Designing an antibody Fv against a cyanobacterial nucleotidyltransferase family protein

Target, a nucleotidyltransferase family protein from Cyanophyceae (possibly one domain of it): MTTRSMKPIAKEEVLAQLKALKPELAQRYGVGQIGVFGSVARNEAHEESDIDVVVQMLPDILKRASLKAELEEKFGRDVDVIRYWHGMNQFLKARIDQEAVYA

Starting Fv, with residues numbered sequentially along each chain: VH: EVQLQQFGAELVKPGASVKISCKASGYTFTDYLIDWVKQSHGKSLEWIGDIDPGNGNTVYNQKFKGKATLTVDKSSSTAYMELRSLTSEDTAIYYCARDSEDEPIHWGQGTSVTVSS VL: DIVMTQSPSSLSVSAGEKVTMSCKSSQSYLRNEILQNSVAWYQQKPGQPPKLLISGASLRLSGVPDRFTGSGSGTDFTLTISSVQAEDLAVYYCQNDLEYPLTFGAGTKLELK

Backbone model:
Amino acid sequence: MTTRSMKPIAKEEVLAQLKALKPELAQRYGVGQIGVFGSVARNEAHEESDIDVVVQMLPDILKRASLKAELEEKFGRDVDVIRYWHGMNQFLKARIDQEAVYA
Amino acid sequence: EVQLQQFGAELVKPGASVKISCKASGYTFTDYLIDWVKQSHGKSLEWIGDIDPGNGNTVYNQKFKGKATLTVDKSSSTAYMELRSLTSEDTAIYYCARDSEDEPIHWGQGTSVTVSS
Amino acid sequence: DIVMTQSPSSLSVSAGEKVTMSCKSSQSYLRNEILQNSVAWYQQKPGQPPKLLISGASLRLSGVPDRFTGSGSGTDFTLTISSVQAEDLAVYYCQNDLEYPLTFGAGTKLELK
Repeated sequence: MTTRSMKPIAKEEVLAQLKALKPELAQRYGVGQIGVFGSVARNEAHEESDIDVVVQMLPDILKRASLKAELEEKFGRDVDVIRYWHGMNQFLKARIDQEAVYA
Repeated sequence: EVQLQQFGAELVKPGASVKISCKASGYTFTDYLIDWVKQSHGKSLEWIGDIDPGNGNTVYNQKFKGKATLTVDKSSSTAYMELRSLTSEDTAIYYCARDSEDEPIHWGQGTSVTVSS
Repeated sequence: DIVMTQSPSSLSVSAGEKVTMSCKSSQSYLRNEILQNSVAWYQQKPGQPPKLLISGASLRLSGVPDRFTGSGSGTDFTLTISSVQAEDLAVYYCQNDLEYPLTFGAGTKLELK
């Protein structure tokens, strides 16, 4: 039974949930490493904050969209899923390189 | 069906410039990066740079700054690379490739540039 | 710039044999764990553009036969073909896919006897 709630999100809780999900995400979506960045990674997230997720995976729009949907279901809030690759916005890449915390 | 159309050959003289094209079709041109890659005969591949057709932003390999200029024409869905001050070391096949976050890279067939005195 | 060094420069084998080729990077990818695997493998057949086989050191693209296996981390990466087919005649390039400038190894040429 799925429960939805609007709770403050702690970085450690998000990372623990991602770590627990990792084997399933690898099986379903080919996910390698997965981490958080943005307000959650900076411990600045509040109950209205989105979760920003960075992932290693092959380029596949359908799998990335499905991954996004599954994470939104698990966390009960909006999740942005970004595939890490060399051609992403370079300011974003630099920010991820500096602040991302991996599960 | 994604296509990147490149012309097969250009014969040019030393000191001249050449502008080669990469015409995209089968997708939204402004949503994907265009990479340019040089391959000299019997040698490996060298990444020249890329351009974001949506905003015109470029990133160049330092080795090709001053040699190559990347541009796009959104109205014709065409990416261009101009090579200046040609020498025999510029003789190579030049590829364009479409790259993105969500779809695998797609390569054009390449344009052979021959610099001959 | 990250230099990618491939060995051997060429291999000559019979169909059905297993081959392994090496790619070493000049810098370790140990900045954080996700980035150490940003290595791609390309196949280029005569007269054709490069074809991406493997991304992230070990992630095989759709449509690439399962006889192709990529592995490695840090500075040492390998591509293995478990049972070489006649259609595998090509040059194989590894590529730094981590950061600009993108760089390629010099290639390993696979020849069949």

All structures and binding effects described here were computed rather than measured.

Trial 1. For the light-chain I34T/L35N variant, the predicted affinity held about steady. In CDR-L1, T34 kept isoleucine's contact with target Y102 but not with Q56. Light-chain N35 gave up leucine's packing on target Y84 and only grazed Q33. These smaller or more polar side chains seemed tolerated but offered no advantage, so the starting design remained the parent sequence.

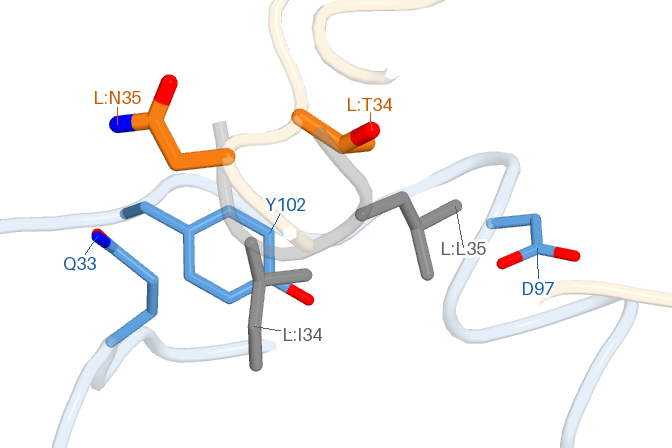
Light-chain I34T/L35N near target Q33, D97 and Y102, with old side chains in gray, new ones in orange and target residues in blue. Only one of the repeated predictions is pictured each time, with dashes for its possible hydrogen bonds; a bond that most other predictions lack is treated as absent in the text.

Trial 2. Variant heavy-chain D102S/P104M showed a large predicted loss in affinity and was dropped. In CDR-H3, D102 had formed a salt bridge with target R64, packed against I61 and made backbone hydrogen bonds with D60 and I61. Serine kept none of these. Heavy-chain M104 lost proline's contact with target P59, and heavy-chain D99 left target W85. The pair probably dislodged the loop.

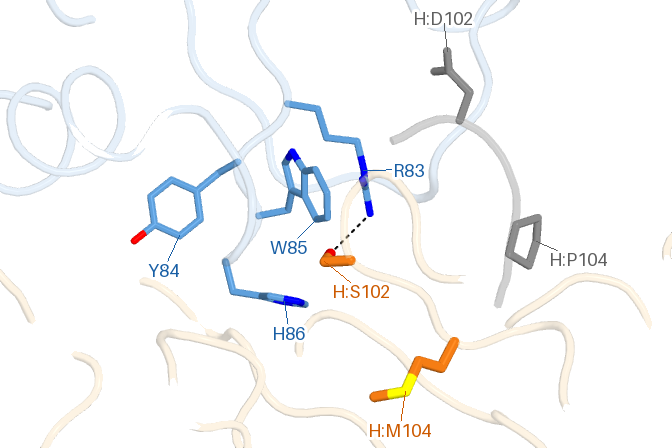
Heavy-chain D102S/P104M, with target R83, Y84, W85 and H86.

Trial 3. With heavy-chain E101F/D102I and light-chain L61Q/Y100N, the binder was predicted to bind far less strongly and was set aside. Both CDR-H3 acids had paired with target R64, which hydrophobic replacements cannot do. Light-chain L61 had rested on target L58, and light-chain Y100 on target H86 and Q90. The variant could not be placed reliably, so its new contacts were unknown.

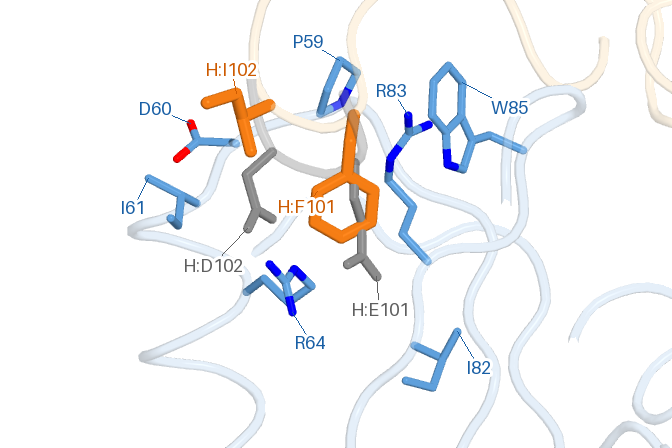
Heavy-chain E101F/D102I, with target residues including I61, R64, R83 and W85.

Trial 4. For heavy-chain E101P with light-chain L61Y, the predicted affinity improved, and this became the parent sequence. Heavy-chain P101 gave up the salt bridge to target R64 but kept a backbone hydrogen bond to R83 and packing on W85. Its neighbour S100 lost a hydrogen bond to target R83. In CDR-L2, Y61 covered target P59 as well as L58. A stiffer CDR-H3, broader nonpolar contact or both may have outweighed the losses.

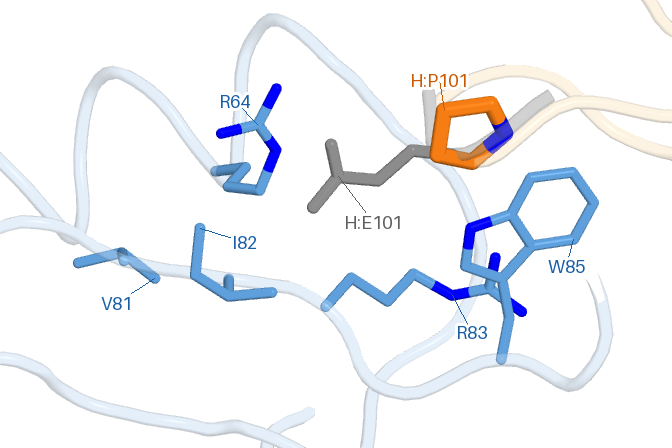
Heavy-chain E101P, with target residues including R64, R83 and W85.

Trial 5. Variant heavy-chain P101I/D102Y showed a predicted loss in affinity and was not kept. Heavy-chain I101 added packing on target R83, and S100 regained its hydrogen bond there. Heavy-chain Y102 still touched target I61 but lost the R64 salt bridge and the backbone bonds to D60 and I61. Extra packing apparently did not replace that polar anchor.

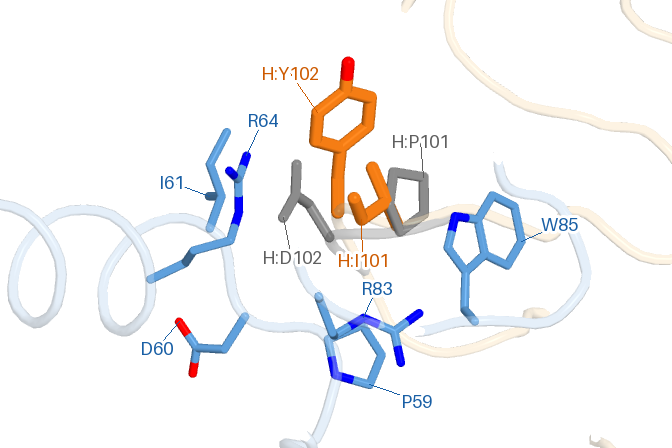
Heavy-chain P101I/D102Y, with target P59, D60, I61, R64, R83 and W85.

Trial 6. With heavy-chain D99N and light-chain L35Q, the binder was predicted to bind more strongly, and both substitutions entered the parent sequence. Heavy-chain N99 stayed against target W85, though without aspartate's hydrogen bond to H86. Light-chain L35 had by now only brushed the target, whereas glutamine hydrogen-bonded to target D97 and packed against it. A long amide donor plausibly suited that carboxylate. The backbone of light-chain G56 also gained a hydrogen bond to target Q56.

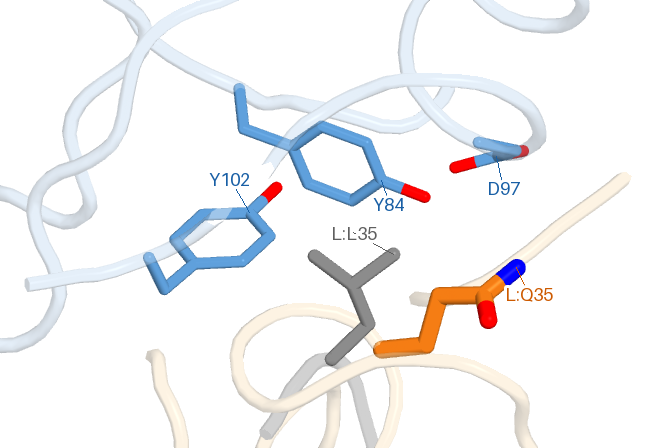
Light-chain L35Q, with target Y84, D97 and Y102.

Trial 7. For the light-chain G56Q/L59I variant, the predicted affinity declined sharply, and the parent sequence stood. In CDR-L2, glutamine replaced glycine's backbone hydrogen bond to target Q56 with simple packing. Light-chain L59 had spanned target Q56, M57 and L58, but isoleucine, which branches nearer the backbone, reached only L58. Light-chain N32 also left target Y102. The loop may have fitted less closely.

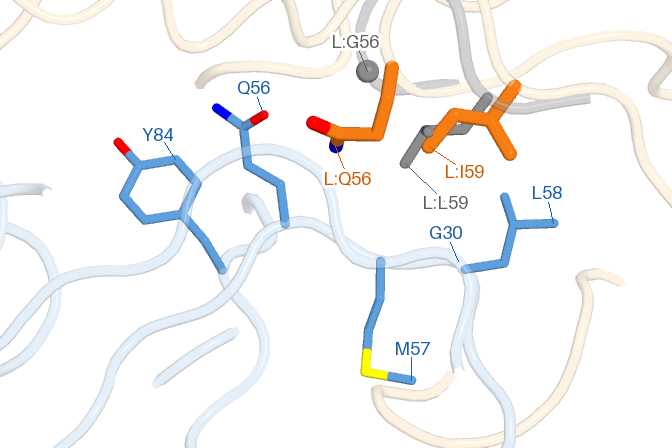
Light-chain G56Q/L59I, with target residues including Q56, M57 and L58.

Trial 8. Variant light-chain E33D/G56T showed a predicted loss in affinity and was discarded. The shorter light-chain D33 lost glutamate's contacts with target Q33 and Y102, and T56 touched target Q56 without the hydrogen bond. Light-chain N32 and I34 shed contacts, while Q36 gained some with target Y84 and Y102, suggesting an unhelpful shift of CDR-L1.

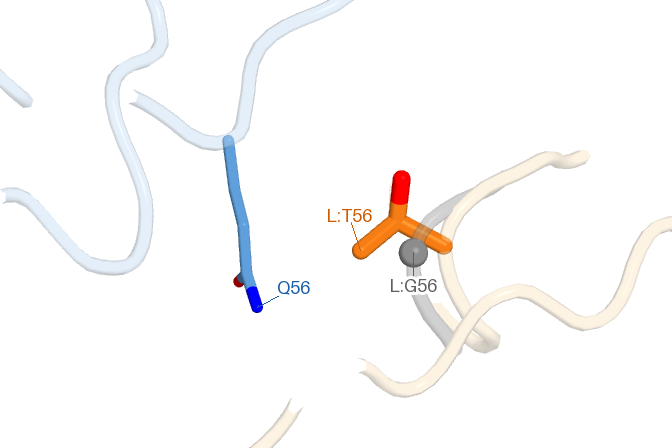
Light-chain G56T, with target Q56.

Trial 9. With heavy-chain S100Y and light-chain L98Q, the binder was predicted to bind far less strongly, so neither was retained. Heavy-chain Y100 made as little contact as serine had. In CDR-L3, Q98 kept the backbone hydrogen bond to target K93 and added packing on Y84. CDR-L1 traded some contacts for others, but these changes did not clearly explain so large a drop.

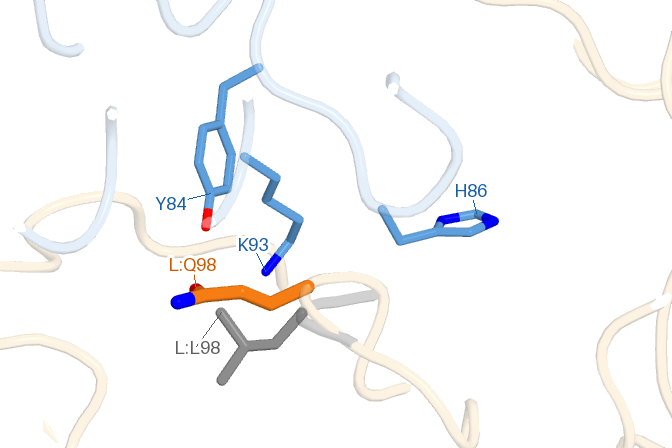
Light-chain L98Q, with target Y84, H86 and K93.

Trial 10. For the light-chain G56S/L102H variant, the predicted affinity fell steeply, leaving the parent sequence unchanged. Light-chain H102 packed on target H86 as leucine had, and the heavy chain even gained contacts with target H86 and G87. Light-chain S56 lost the backbone bond to target Q56. Like glutamine and threonine, serine may have crowded a site suited to glycine, though none was tested alone.

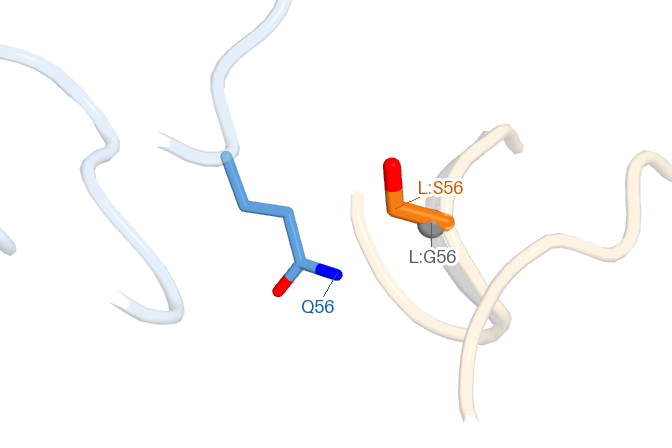
Light-chain G56S, with target Q56.

Trial 11. The variant combining heavy-chain P101E and light-chain Q35L/S38L/Y61A showed a large predicted loss in affinity and was dropped. Heavy-chain E101 restored its salt bridge to target R64, and light-chain L38 added packing on target Q56 and Y84. However, light-chain L35 lost the bond to target D97, and A61 was too short to cover target L58 and P59. These losses probably outweighed the gains.

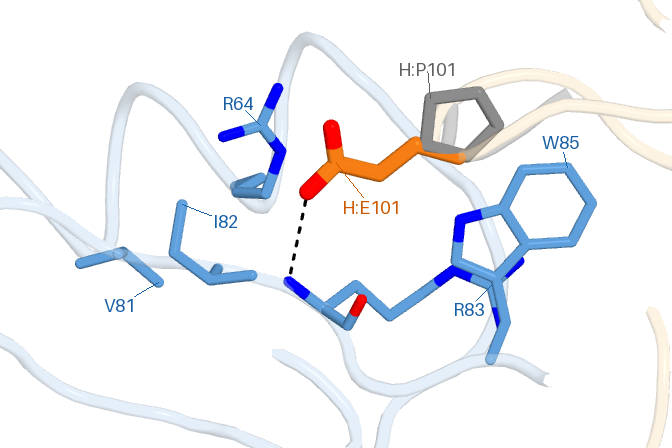
Heavy-chain P101E, with target residues including R64, R83 and W85.

Trial 12. With heavy-chain E103Q and light-chain Y61R, the binder was predicted to bind less strongly and was not kept. Heavy-chain position 103 only skimmed target P59 and I61 in either form. Light-chain R61 lost tyrosine's packing on target P59 and scarcely met L58. A flexible, charged side chain seemed a poor match for that nonpolar patch, although removing the heavy-chain charge could also have mattered.

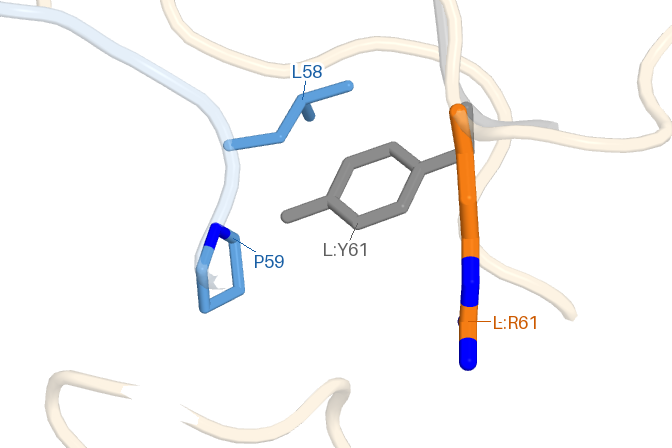
Light-chain Y61R, with target L58 and P59.

Trial 13. For the light-chain R31W/N32L variant, the predicted affinity declined, and the parent sequence stood. Light-chain R31 had lain at the edge of target D97, and tryptophan found no stable partner. Light-chain L32 packed on target D97 and Y102 but could not make asparagine's hydrogen bond to the D97 backbone. Polar groups appeared better suited to this acidic spot.

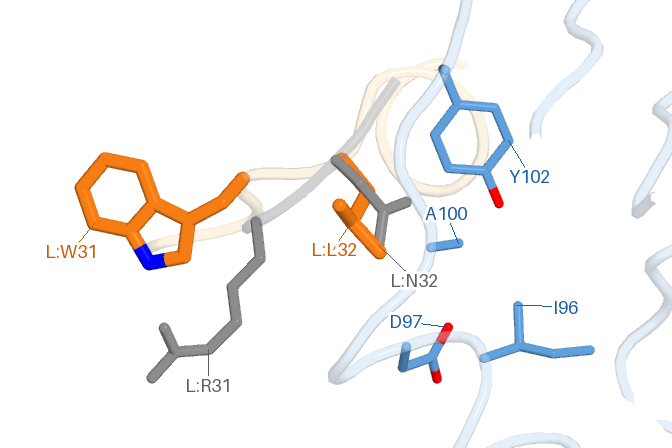
Light-chain R31W/N32L, with target I96, D97, A100 and Y102.

Trial 14. The variant combining heavy-chain L33V/P101L/D102Y and light-chain E99S showed a large predicted loss in affinity and was discarded. In CDR-H1, the shorter V33 no longer reached target W85. Heavy-chain L101 added packing on target R83, and light-chain position 99 stayed peripheral. This time heavy-chain Y102 kept the backbone bonds to target D60 and I61 but again lacked the R64 salt bridge, hinting that the charge itself mattered.

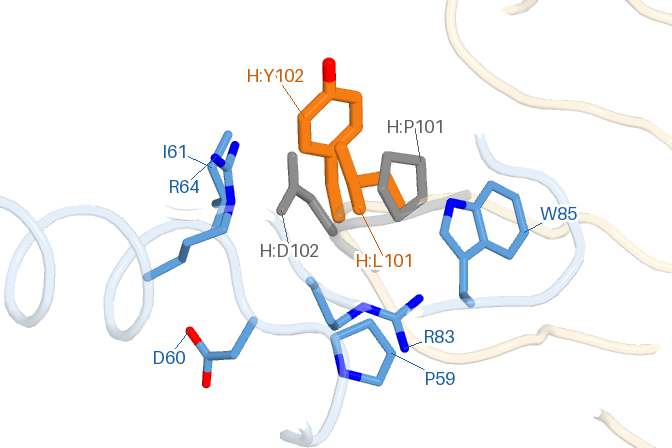
Heavy-chain P101L/D102Y, with target P59, D60, I61, R64, R83 and W85.

Trial 15. With light-chain E33P/N37T/D97E/L98N, the binder was predicted to bind more strongly and became the parent sequence. In CDR-L1, P33 preserved packing on target Q33 and Y102, and T37 gained a hydrogen bond to target Q56, while light-chain G56 lost its own. In CDR-L3, E97 now bonded to target H86 through its backbone. Light-chain N98 kept the backbone bond to target K93, packed on Y84 and W85, and bonded to the H86 backbone. Light-chain E99 gained a hydrogen bond to target Y84 and a salt bridge with K93, and heavy-chain D35 bonded to target H86. This wider polar network probably helped, though no substitution could be credited alone.

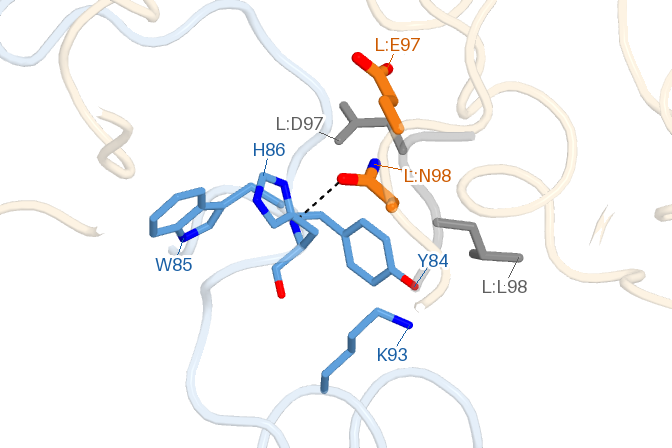
Light-chain D97E/L98N, with target Y84, W85, H86 and K93.

Trial 16. For heavy-chain D50Q with light-chain I34A/Y61H/Y100F, the predicted affinity declined, and the variant was set aside. Heavy-chain Q50 lost a marginal contact with target H86. Light-chain A34 no longer reached target Q33 or Q56, H61 lost target P59, and F100 lacked the hydroxyl to bond with the target H86 backbone. Heavy-chain D35 and S100 also lost hydrogen bonds. Small gains elsewhere apparently did not compensate.

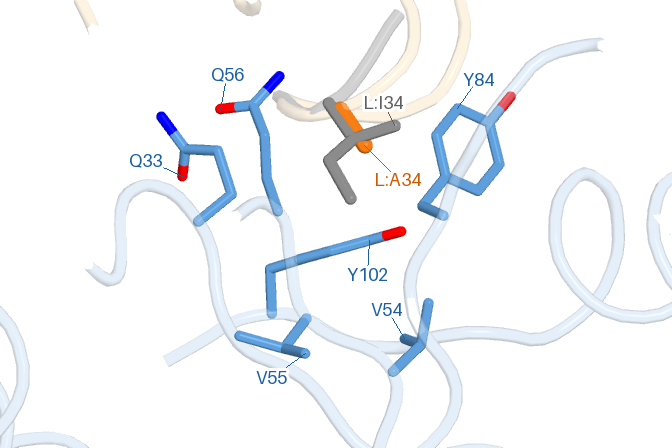
Light-chain I34A, with target residues including Q33, Q56, Y84 and Y102.

The best design came from trial 15 and carried heavy-chain D99N/E101P and light-chain E33P/L35Q/N37T/L61Y/D97E/L98N. It had a confidently modelled interface and was predicted to bind far more strongly than the starting Fv.

Final sequence: VH: EVQLQQFGAELVKPGASVKISCKASGYTFTDYLIDWVKQSHGKSLEWIGDIDPGNGNTVYNQKFKGKATLTVDKSSSTAYMELRSLTSEDTAIYYCARNSPDEPIHWGQGTSVTVSS VL: DIVMTQSPSSLSVSAGEKVTMSCKSSQSYLRNPIQQTSVAWYQQKPGQPPKLLISGASLRYSGVPDRFTGSGSGTDFTLTISSVQAEDLAVYYCQNENEYPLTFGAGTKLELK

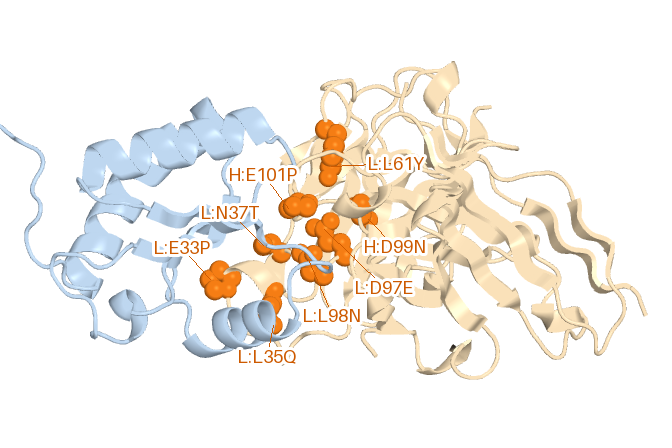
The final complex, with the target in pale blue, the binder in pale orange and side chains that differ from the start as orange spheres.

Because substitutions were always combined, each preference was an inference. In the heavy chain, the predictions favored aspartate at 102 against target D60, I61 and R64, flanked by proline at 101 on target R83 and W85 and proline at 104 on target P59. Heavy-chain L33 and N99 completed the packing on target W85.

In the light chain, they favored glycine at 56, leucine at 59 and tyrosine at 61 along target Q56 to P59, with P33 and I34 packing around target Q33 and Y102. Polar partners were preferred elsewhere: light-chain Q35 for target D97, T37 for target Q56, and E97, N98, E99 and Y100 for target Y84, H86 and K93.

The predictions argued against replacing heavy-chain D102, adding a side chain at light-chain 56, putting a small or charged residue at light-chain 61, and trading polar contacts for hydrophobic bulk.